# Substitutions in a nanobody against bacterial acylphosphatase

The target was a bacterial acylphosphatase: MTIRVNLVIRGHVQGVFYRASACDQARKLNISGYVRNLADGSVNAVAEGKSKDIQHFINWCKIGPENANVKEVSVTSEPVTNLKTGFQIIS

The starting nanobody, numbered sequentially rather than by an antibody scheme: QVQLVESGGGLVQPGRSLRLSCAASGYTFVPLLMAWYRQAPGKQRELVASILIDTTIDYADSVKGRFTISRDNGKNTVYLQMNSLKPEDTAVYYCNVDDDDYWGQGTQVTVSS

Predicted complex (target, then binder):
């Protein structure tokens, strides 16, 4: 089943290569979407792919790269687009 | 080691209700997607209902308004309340996590006079 999720990742997650690392993970998992920094210090990611692959991506997001300290990952669903867009860092 | 244990099936008359449960064990995380499938003799396994971690729900058209899926994330358990049961609901019912290819033994539901 293909699903699309909106993630908000909170903690010490900016300035630690979180977005670049998330992009690497998403590409390995063939996930479409994007990741960005939010003004409140959190990271936002939108991810679309097979439900098993999205679960793996979320599990990684809860840990992050070595210097990150992830406190919370909030998950909400979005309507699927069925578009293979790749995964990118955006503003 | 992950395990899926379905329970709550049985033989009931048409129009009656059953409540199915599935305990998912061996997972170190709260599953993103939990679902109920069913397989009638001679047919392919089909999706009945699914529920995401944010409680977004989807139902097969044949069960809308009669079946209700729910989950308890503290117990990694998914439920299916089946009301107004019909003979065509007769099947083995399986739960599933994240569309994984791992399946438990299922629970038999038989709706007959």
């Amino acid at each position: 089943m293909t699903i699309r999720v909106n993630l908000v990742i909170r903690g010490h997650v900016q300035g630690v290569f979180y977005r670049a690392s998330a992009c690497d993970q998403a590409r390995k998992l063939n996930i479409s979407g994007y990741v960005r920094n939010l003004a409140d210090g959190s990271v936002n990611a939108v991810a679309e792919g097979k439900s098993k692959d999205i679960q793996h991506f979320i599990n990684w997001c809860k840990i992050g790269p070595e210097n990150a300290n992830v406190k919370e990952v909030s998950v909400t669903s979005e309507p699927v687009t069925n578009l293979k867009t790749g995964f990118q860092i955006i503003s | 080691q992950v395990q899926l244990v379905e329970s709550g099936g049985g033989l009931v008359q048409p129009g009656r209700s059953l409540r199915l449960s599935c305990a998912a064990s061996g997972y170190t995380f709260v599953p993103l997607l939990m679902a109920w499938y069913r397989q009638a003799p001679g047919k392919q396994r089909e999706l009945v209902a699914s529920i995401l971690i944010d409680t977004t729900i989807d139902y097969a058209d044949s069960v809308k308004g009669r079946f209700t899926i729910s989950r308890d994330n503290g117990k990694n358990t998914v439920y299916l309340q089946m009301n107004s049961l019909k003979p065509e609901d007769t099947a083995v019912y399986y739960c599933n996590v994240d569309d994984d290819d791992y399946w438990g033994q299922g629970t038999q539901v038989t709706v007959s006079s």

All structures and binding outcomes here were computed, and none was checked by experiment.

## Round 1: Val30Ala/Asp54Ser

Following Val30Ala/Asp54Ser, the nanobody was predicted to bind more weakly than its parent sequence, the starting design. In CDR1, Val30 had only grazed target Gln55. In CDR2, Asp54 had rested against target strand residues Thr76 and Ser77, hydrogen-bonding to the latter's backbone and side chain.

The variant could not be placed reliably on the target. A short, neutral serine may have been a poor replacement for the carboxylate, although Val30Ala could also have contributed.

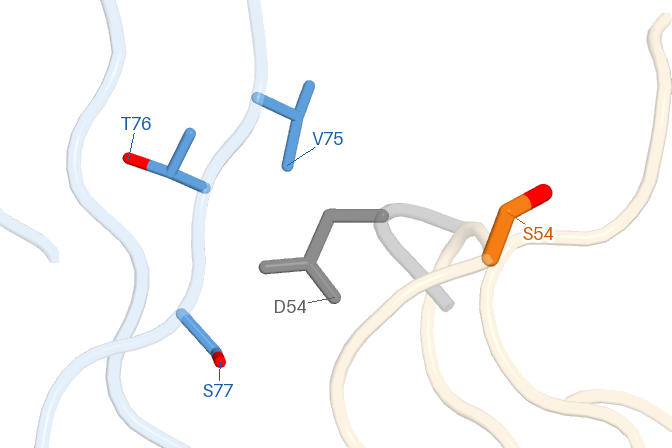
Asp54Ser laid onto the parent's pose, with the old side chain gray, the new one orange, and target Val75, Thr76 and Ser77 blue. These views use one predicted model apiece and draw its polar contacts as dashes; a bond that most other predictions lack is treated as absent in the text.

## Round 2: Leu33Lys

The takeaway for Leu33Lys was that predicted binding deteriorated sharply. Leu33 in CDR1 had packed against target Met1 and Ser51, whereas the lysine variant had no dependable binding pose. Leucine suits a nonpolar neighbor such as methionine, and a charge in its place was probably costly to shield from water.

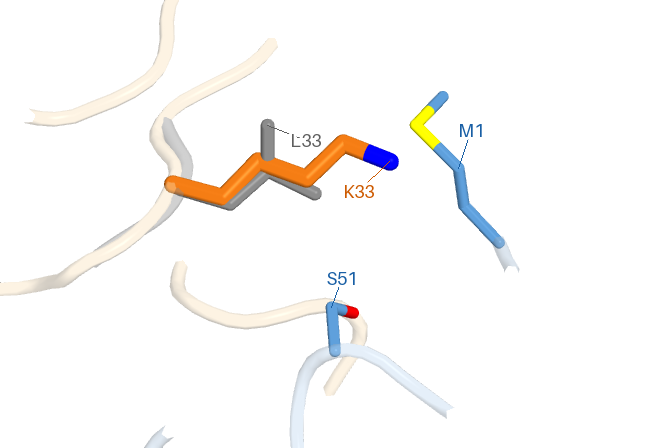
Leu33Lys overlaid on the parent's pose, beside target Met1 and Ser51.

## Round 3: Pro31Ser

The Pro31Ser variant, built from the parent sequence, was predicted to be by far the weaker binder. Pro31 in CDR1 had merely brushed target Gln55, so direct contact did not explain why the modelled complex became uncertain. Proline restricts the backbone, and it may have held the neighboring residues in position.

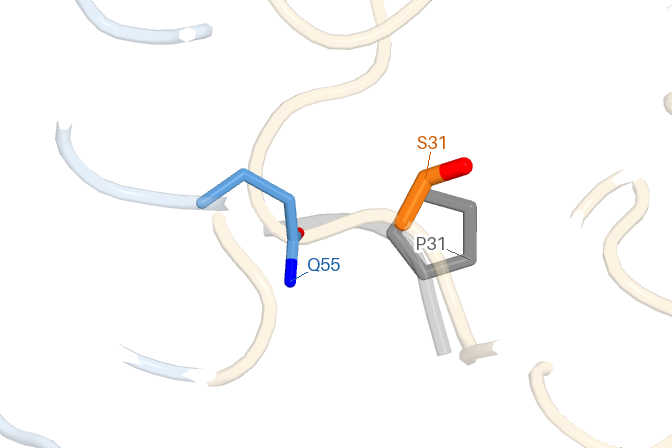
Pro31Ser near target Gln55.

## Round 4: Leu32Asp/Asp100Gly

Consider Leu32Asp/Asp100Gly: relative to the parent sequence, computed affinity was greatly lowered. Leu32 in CDR1 had nestled among target Ile3, Ile54, Gln55 and Ile58, with a backbone hydrogen bond to Gln55. Asp100 in CDR3 had formed a salt bridge with target Lys52.

No convincing pose emerged. A carboxylate is poorly suited to a cluster of isoleucines, and glycine cannot make a salt bridge, so either substitution could have done the damage.

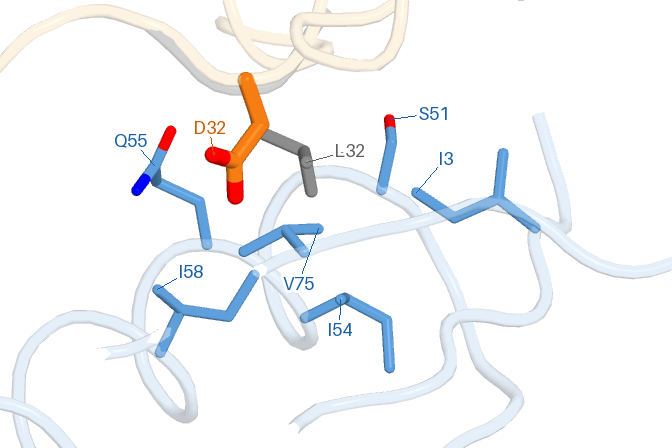
Leu32Asp laid onto the parent's pose, among target Ile3, Ile54, Gln55 and Ile58.

## Round 5: Pro31Glu

When Pro31Glu was put into the binder, predicted affinity fell steeply. The proline's faint contact with target Gln55 gave way to an uncertain pose. Glutamate could in principle hydrogen-bond to glutamine, but like serine it lacks the ring that may have shaped CDR1.

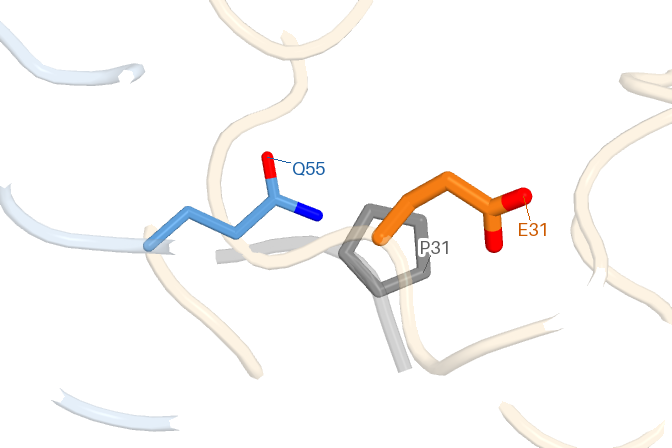
Pro31Glu beside target Gln55.

## Round 6: Leu52Asn/Asp99Glu

Following Leu52Asn/Asp99Glu, the nanobody was expected to bind far more weakly. Leu52 in CDR2 had lain against target Ile3, while Asp99 in CDR3 had hydrogen-bonded to target Ser51 and the backbone of target Met1.

The new contacts could not be assigned with confidence. Asparagine offered a polar group to a nonpolar partner, and glutamate kept the charge but may have overshot the hydrogen-bonding site. Their effects could not be separated.

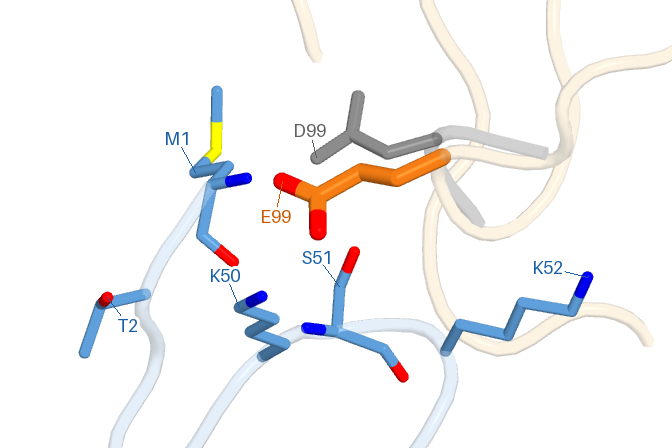
Asp99Glu overlaid on the parent's pose, near target Met1, Ser51 and Lys52.

## Round 7: Leu32Arg/Leu52Ile

For Leu32Arg/Leu52Ile, the takeaway was a severe deterioration in modelled binding. Both leucines had touched target Ile3, and the variant found no reliable placement. Arginine, like aspartate earlier, would have brought a charge to the target's isoleucine patch, though the altered branching at binder position 52 might also have mattered.

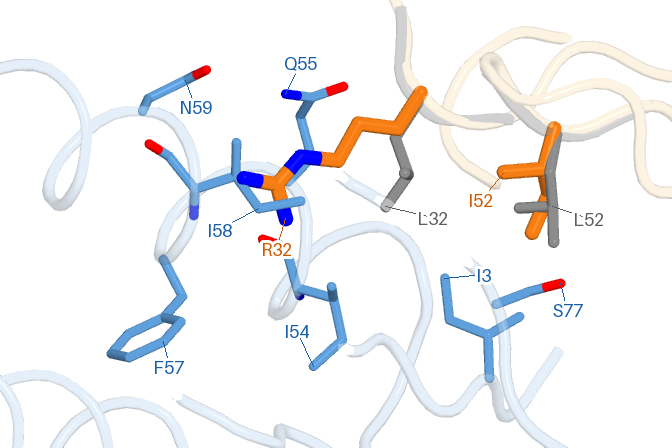
Leu32Arg/Leu52Ile laid onto the parent's pose, with target Ile3, Ile54, Gln55 and Ile58.

## Round 8: Pro31Arg

Built from the parent sequence, the Pro31Arg variant was much the weaker binder in prediction. It had no trustworthy pose, although the proline had scarcely touched target Gln55. Small polar, acidic and basic replacements had now all fared badly, which pointed to the loss of proline itself as the likely cause.

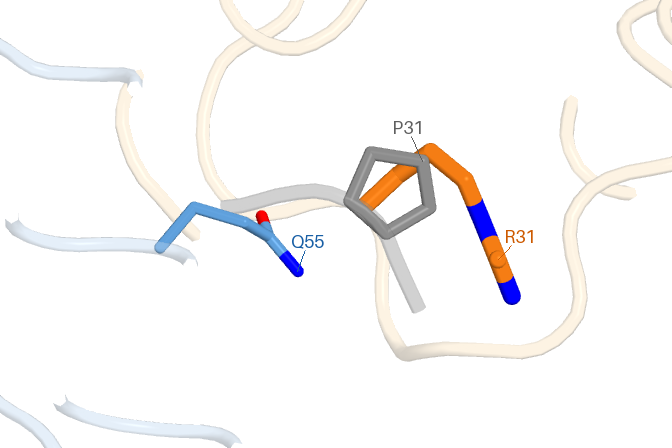
Pro31Arg next to target Gln55.

## Round 9: Leu32Val

Consider Leu32Val: relative to the parent sequence, predicted affinity was greatly raised. Valine kept the packing against target Ile3, Gln55 and Ile58 and the backbone hydrogen bond to Gln55, but no longer reached target Ile54.

The contacts alone did not explain the gain. A compact, beta-branched side chain may have fitted the patch with less strain while keeping it hydrophobic. This variant became the parent sequence.

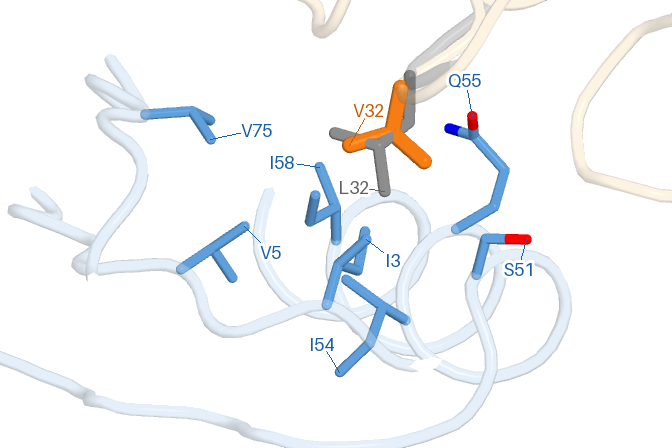
Leu32Val among target Ile3, Ile54, Gln55 and Ile58.

## Round 10: Phe29Arg/Asp98Glu

When Phe29Arg/Asp98Glu went into the binder, computed affinity fell sharply. Phe29 in CDR1 had lain across target helix residues Gln55 and Asn59. Asp98 in CDR3 had also touched Gln55 and made a backbone hydrogen bond to target Ser51.

The variant's pose was unresolved. Losing the flat aromatic face, crowding the helix with a longer acid, or both could have been responsible.

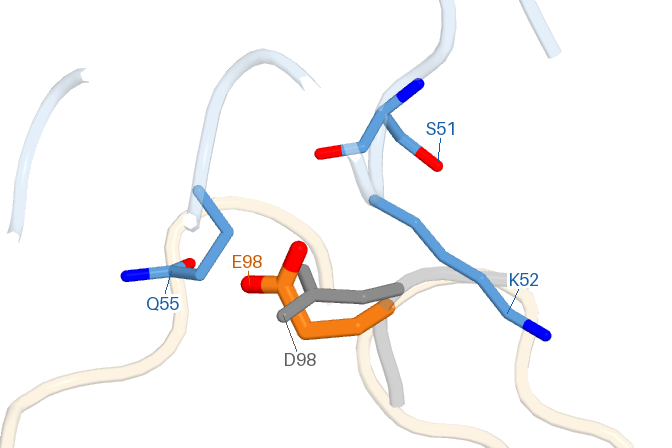
Asp98Glu with target Ser51, Lys52 and Gln55.

## Round 11: Phe29Asn/Asp100Glu

Following Phe29Asn/Asp100Glu, the nanobody was predicted to bind much more weakly, and no credible complex emerged. Asparagine offered less surface than phenylalanine for covering target Gln55 and Asn59. Glutamate retained the charge that had paired Asp100 with target Lys52, but perhaps not the geometry, so neither substitution could be singled out.

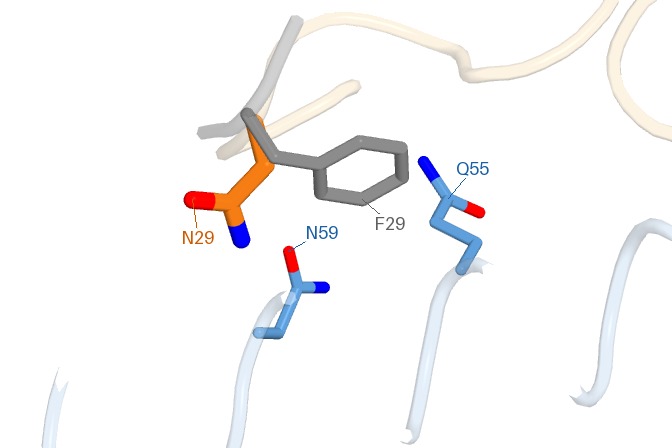
Phe29Asn beside target Gln55 and Asn59.

## Round 12: Val30Thr/Asp98Asn

The takeaway for Val30Thr/Asp98Asn was that predicted binding improved. Where Val30 had only skimmed target Gln55, Thr30 made a backbone hydrogen bond to it. Asn98 preserved the backbone bond to target Ser51 and the packing against Gln55, and added a hydrogen bond to that glutamine.

Unlike aspartate, asparagine can donate as well as accept through its side chain, which suits an amide partner. Either new bond may have helped, and both substitutions were carried into the parent sequence.

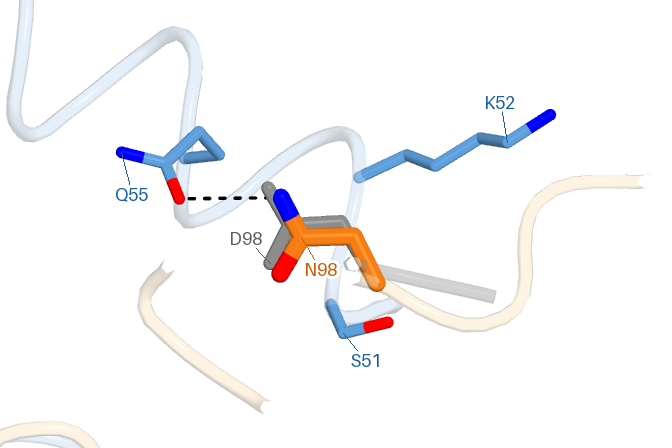
Asp98Asn near target Ser51, Lys52 and Gln55.

## Round 13: Thr56Ile/Asp99Gly

The Thr56Ile/Asp99Gly variant was modelled as a far weaker binder than the new parent sequence. Thr56 in CDR2 had hydrogen-bonded to target Ser77, and Asp99 had engaged target Met1 and Ser51.

The nanobody adopted a different pose, in which Ile56 had no stable partner and Gly99 just grazed target Ser91. Removing both the hydroxyl and the carboxylate plausibly released polar anchors that had set its orientation.

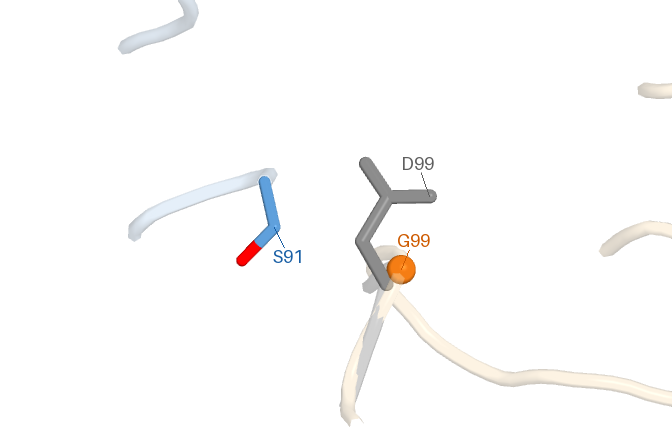
Asp99Gly near target Ser91, with the parent binder laid onto the new pose.

## Round 14: Asn98Asp/Asp99Gly

Consider Asn98Asp/Asp99Gly: expected affinity was lowered far below that of the parent sequence. The reversion removed the amide that had bonded to target Gln55, and glycine removed the side chain that had reached target Met1 and Ser51. With no reliable pose to inspect, weakened CDR3 anchoring was a reasonable inference, but each substitution's share was unknown.

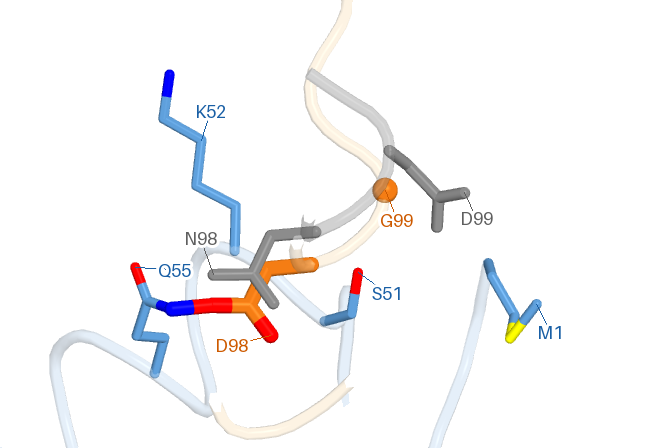
Asn98Asp/Asp99Gly with target Met1, Ser51, Lys52 and Gln55.

## Round 15: Phe29Asn/Ile53Glu

When Phe29Asn/Ile53Glu was introduced, predicted affinity fell a long way. Asn29 touched and hydrogen-bonded to target Asn59 but lost the ring's contact with target Gln55. In CDR2, Glu53 still met target Val75, now setting a charged residue against a nonpolar one.

Elsewhere, Asn98 gained packing against target Ser51, while Asp99 lost its hydrogen bond to that serine and Asp54 its packing against target Ser77. The new contacts apparently could not make up for the losses.

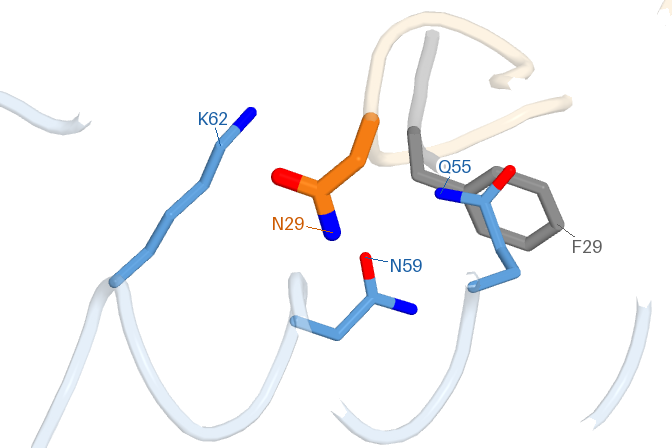
Phe29Asn with target Gln55, Asn59 and Lys62.

## Round 16: Phe29Leu

Following Phe29Leu, the nanobody was computed to bind far more weakly. Leucine kept contact with target Asn59 but traded target Gln55 for Lys62, and binder Asn98 gained packing against target Ser51.

This round isolated position 29 and showed that hydrophobicity alone was insufficient. Phenylalanine's broad ring probably covered the helix in a way that leucine could not, consistent with the earlier arginine and asparagine variants.

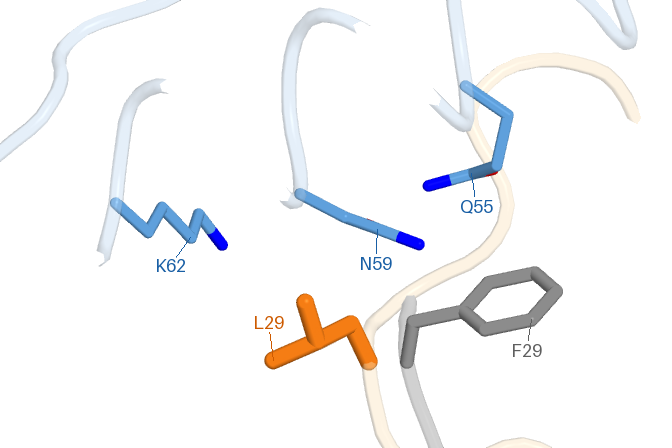
Phe29Leu beside target Gln55, Asn59 and Lys62.

## Round 17: Val32Ile/Asp99Gly

For Val32Ile/Asp99Gly, the takeaway was that modelled binding deteriorated. Ile32 kept valine's contacts and also reached target Val5, while binder Ser50 picked up target Met1. Gly99, however, lost aspartate's bonds to target Met1 and Ser51 and only brushed the serine.

Thr30's backbone bond to target Gln55 and Asp100's salt bridge to target Lys52 also disappeared. The polar losses seemed to outweigh the extra packing, leaving the merit of Ile32 alone unknown.

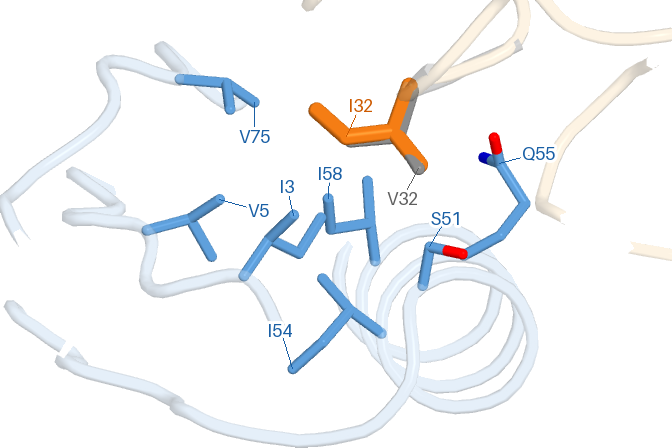
Val32Ile among target Ile3, Val5, Gln55 and Ile58.

## Round 18: Thr55Gly/Ile57Ala

The Thr55Gly/Ile57Ala variant, built from the parent sequence, was predicted to be the stronger binder. Neither CDR2 position had a persistent target contact before or after, so direct interactions did not explain the result. Smaller residues may have let the loop settle more comfortably around binder Asp54 and Thr56. Both substitutions were kept.

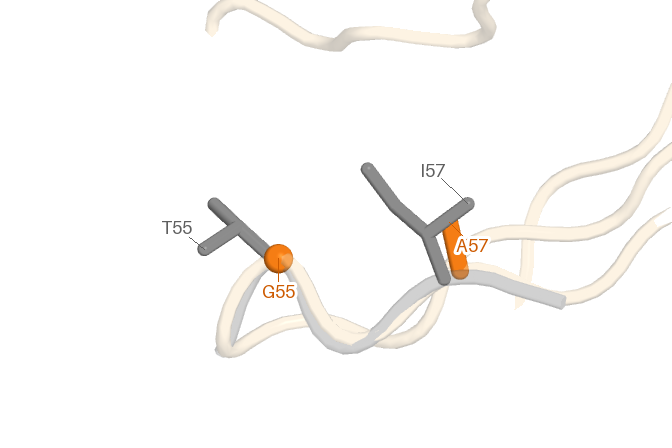
Thr55Gly/Ile57Ala, with no target residue close enough to be drawn.

## The final design and what the target favored

The best design carried Val30Thr/Leu32Val/Thr55Gly/Ile57Ala/Asp98Asn. It had a confidently modelled interface and was predicted to bind far better than the starting nanobody.

Its sequence was: QVQLVESGGGLVQPGRSLRLSCAASGYTFTPVLMAWYRQAPGKQRELVASILIDGTADYADSVKGRFTISRDNGKNTVYLQMNSLKPEDTAVYYCNVNDDDYWGQGTQVTVSS

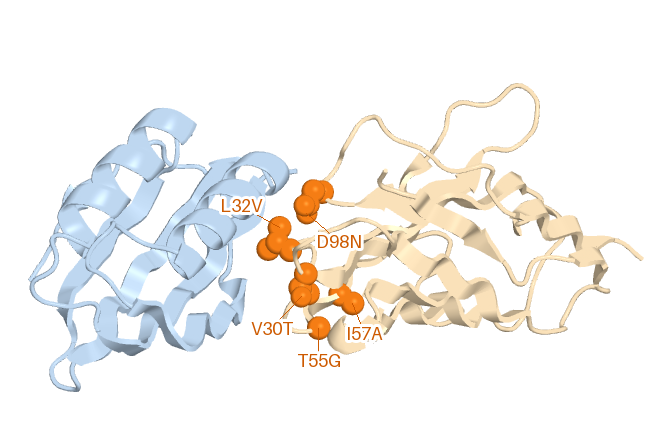
The final complex, with the target pale blue, the binder pale orange and the side chains that differ from the start as orange spheres.

In CDR1, the predictions favored a closely fitted nonpolar surface: aromatic Phe29 over target Gln55 and Asn59, compact Val32 against target Ile3 and Ile58, and Leu33 against target Met1 and Ser51. They also favored Pro31, presumably for loop shape. Each of these preferences was supported by a single-substitution variant.

Evidence elsewhere came from paired substitutions and was less certain. In CDR2, it favored hydrophobic Leu52 and Ile53 against target Ile3 and Val75, hydrogen-bonding Asp54 and Thr56 at target Ser77, and small residues at binder positions 55 and 57. It also favored Thr30 and Asn98 bonding to target Gln55, and the short acid Asp99 at target Met1 and Ser51. Asp100's salt bridge was absent from the final interface, so it may have been dispensable.

The predictions argued against placing charges on the target's nonpolar patches, replacing the binder's Phe29 or Pro31, and stripping away its hydrogen-bonding side chains. Overall, they favored a good fit at the existing contacts over simply reaching more of the target.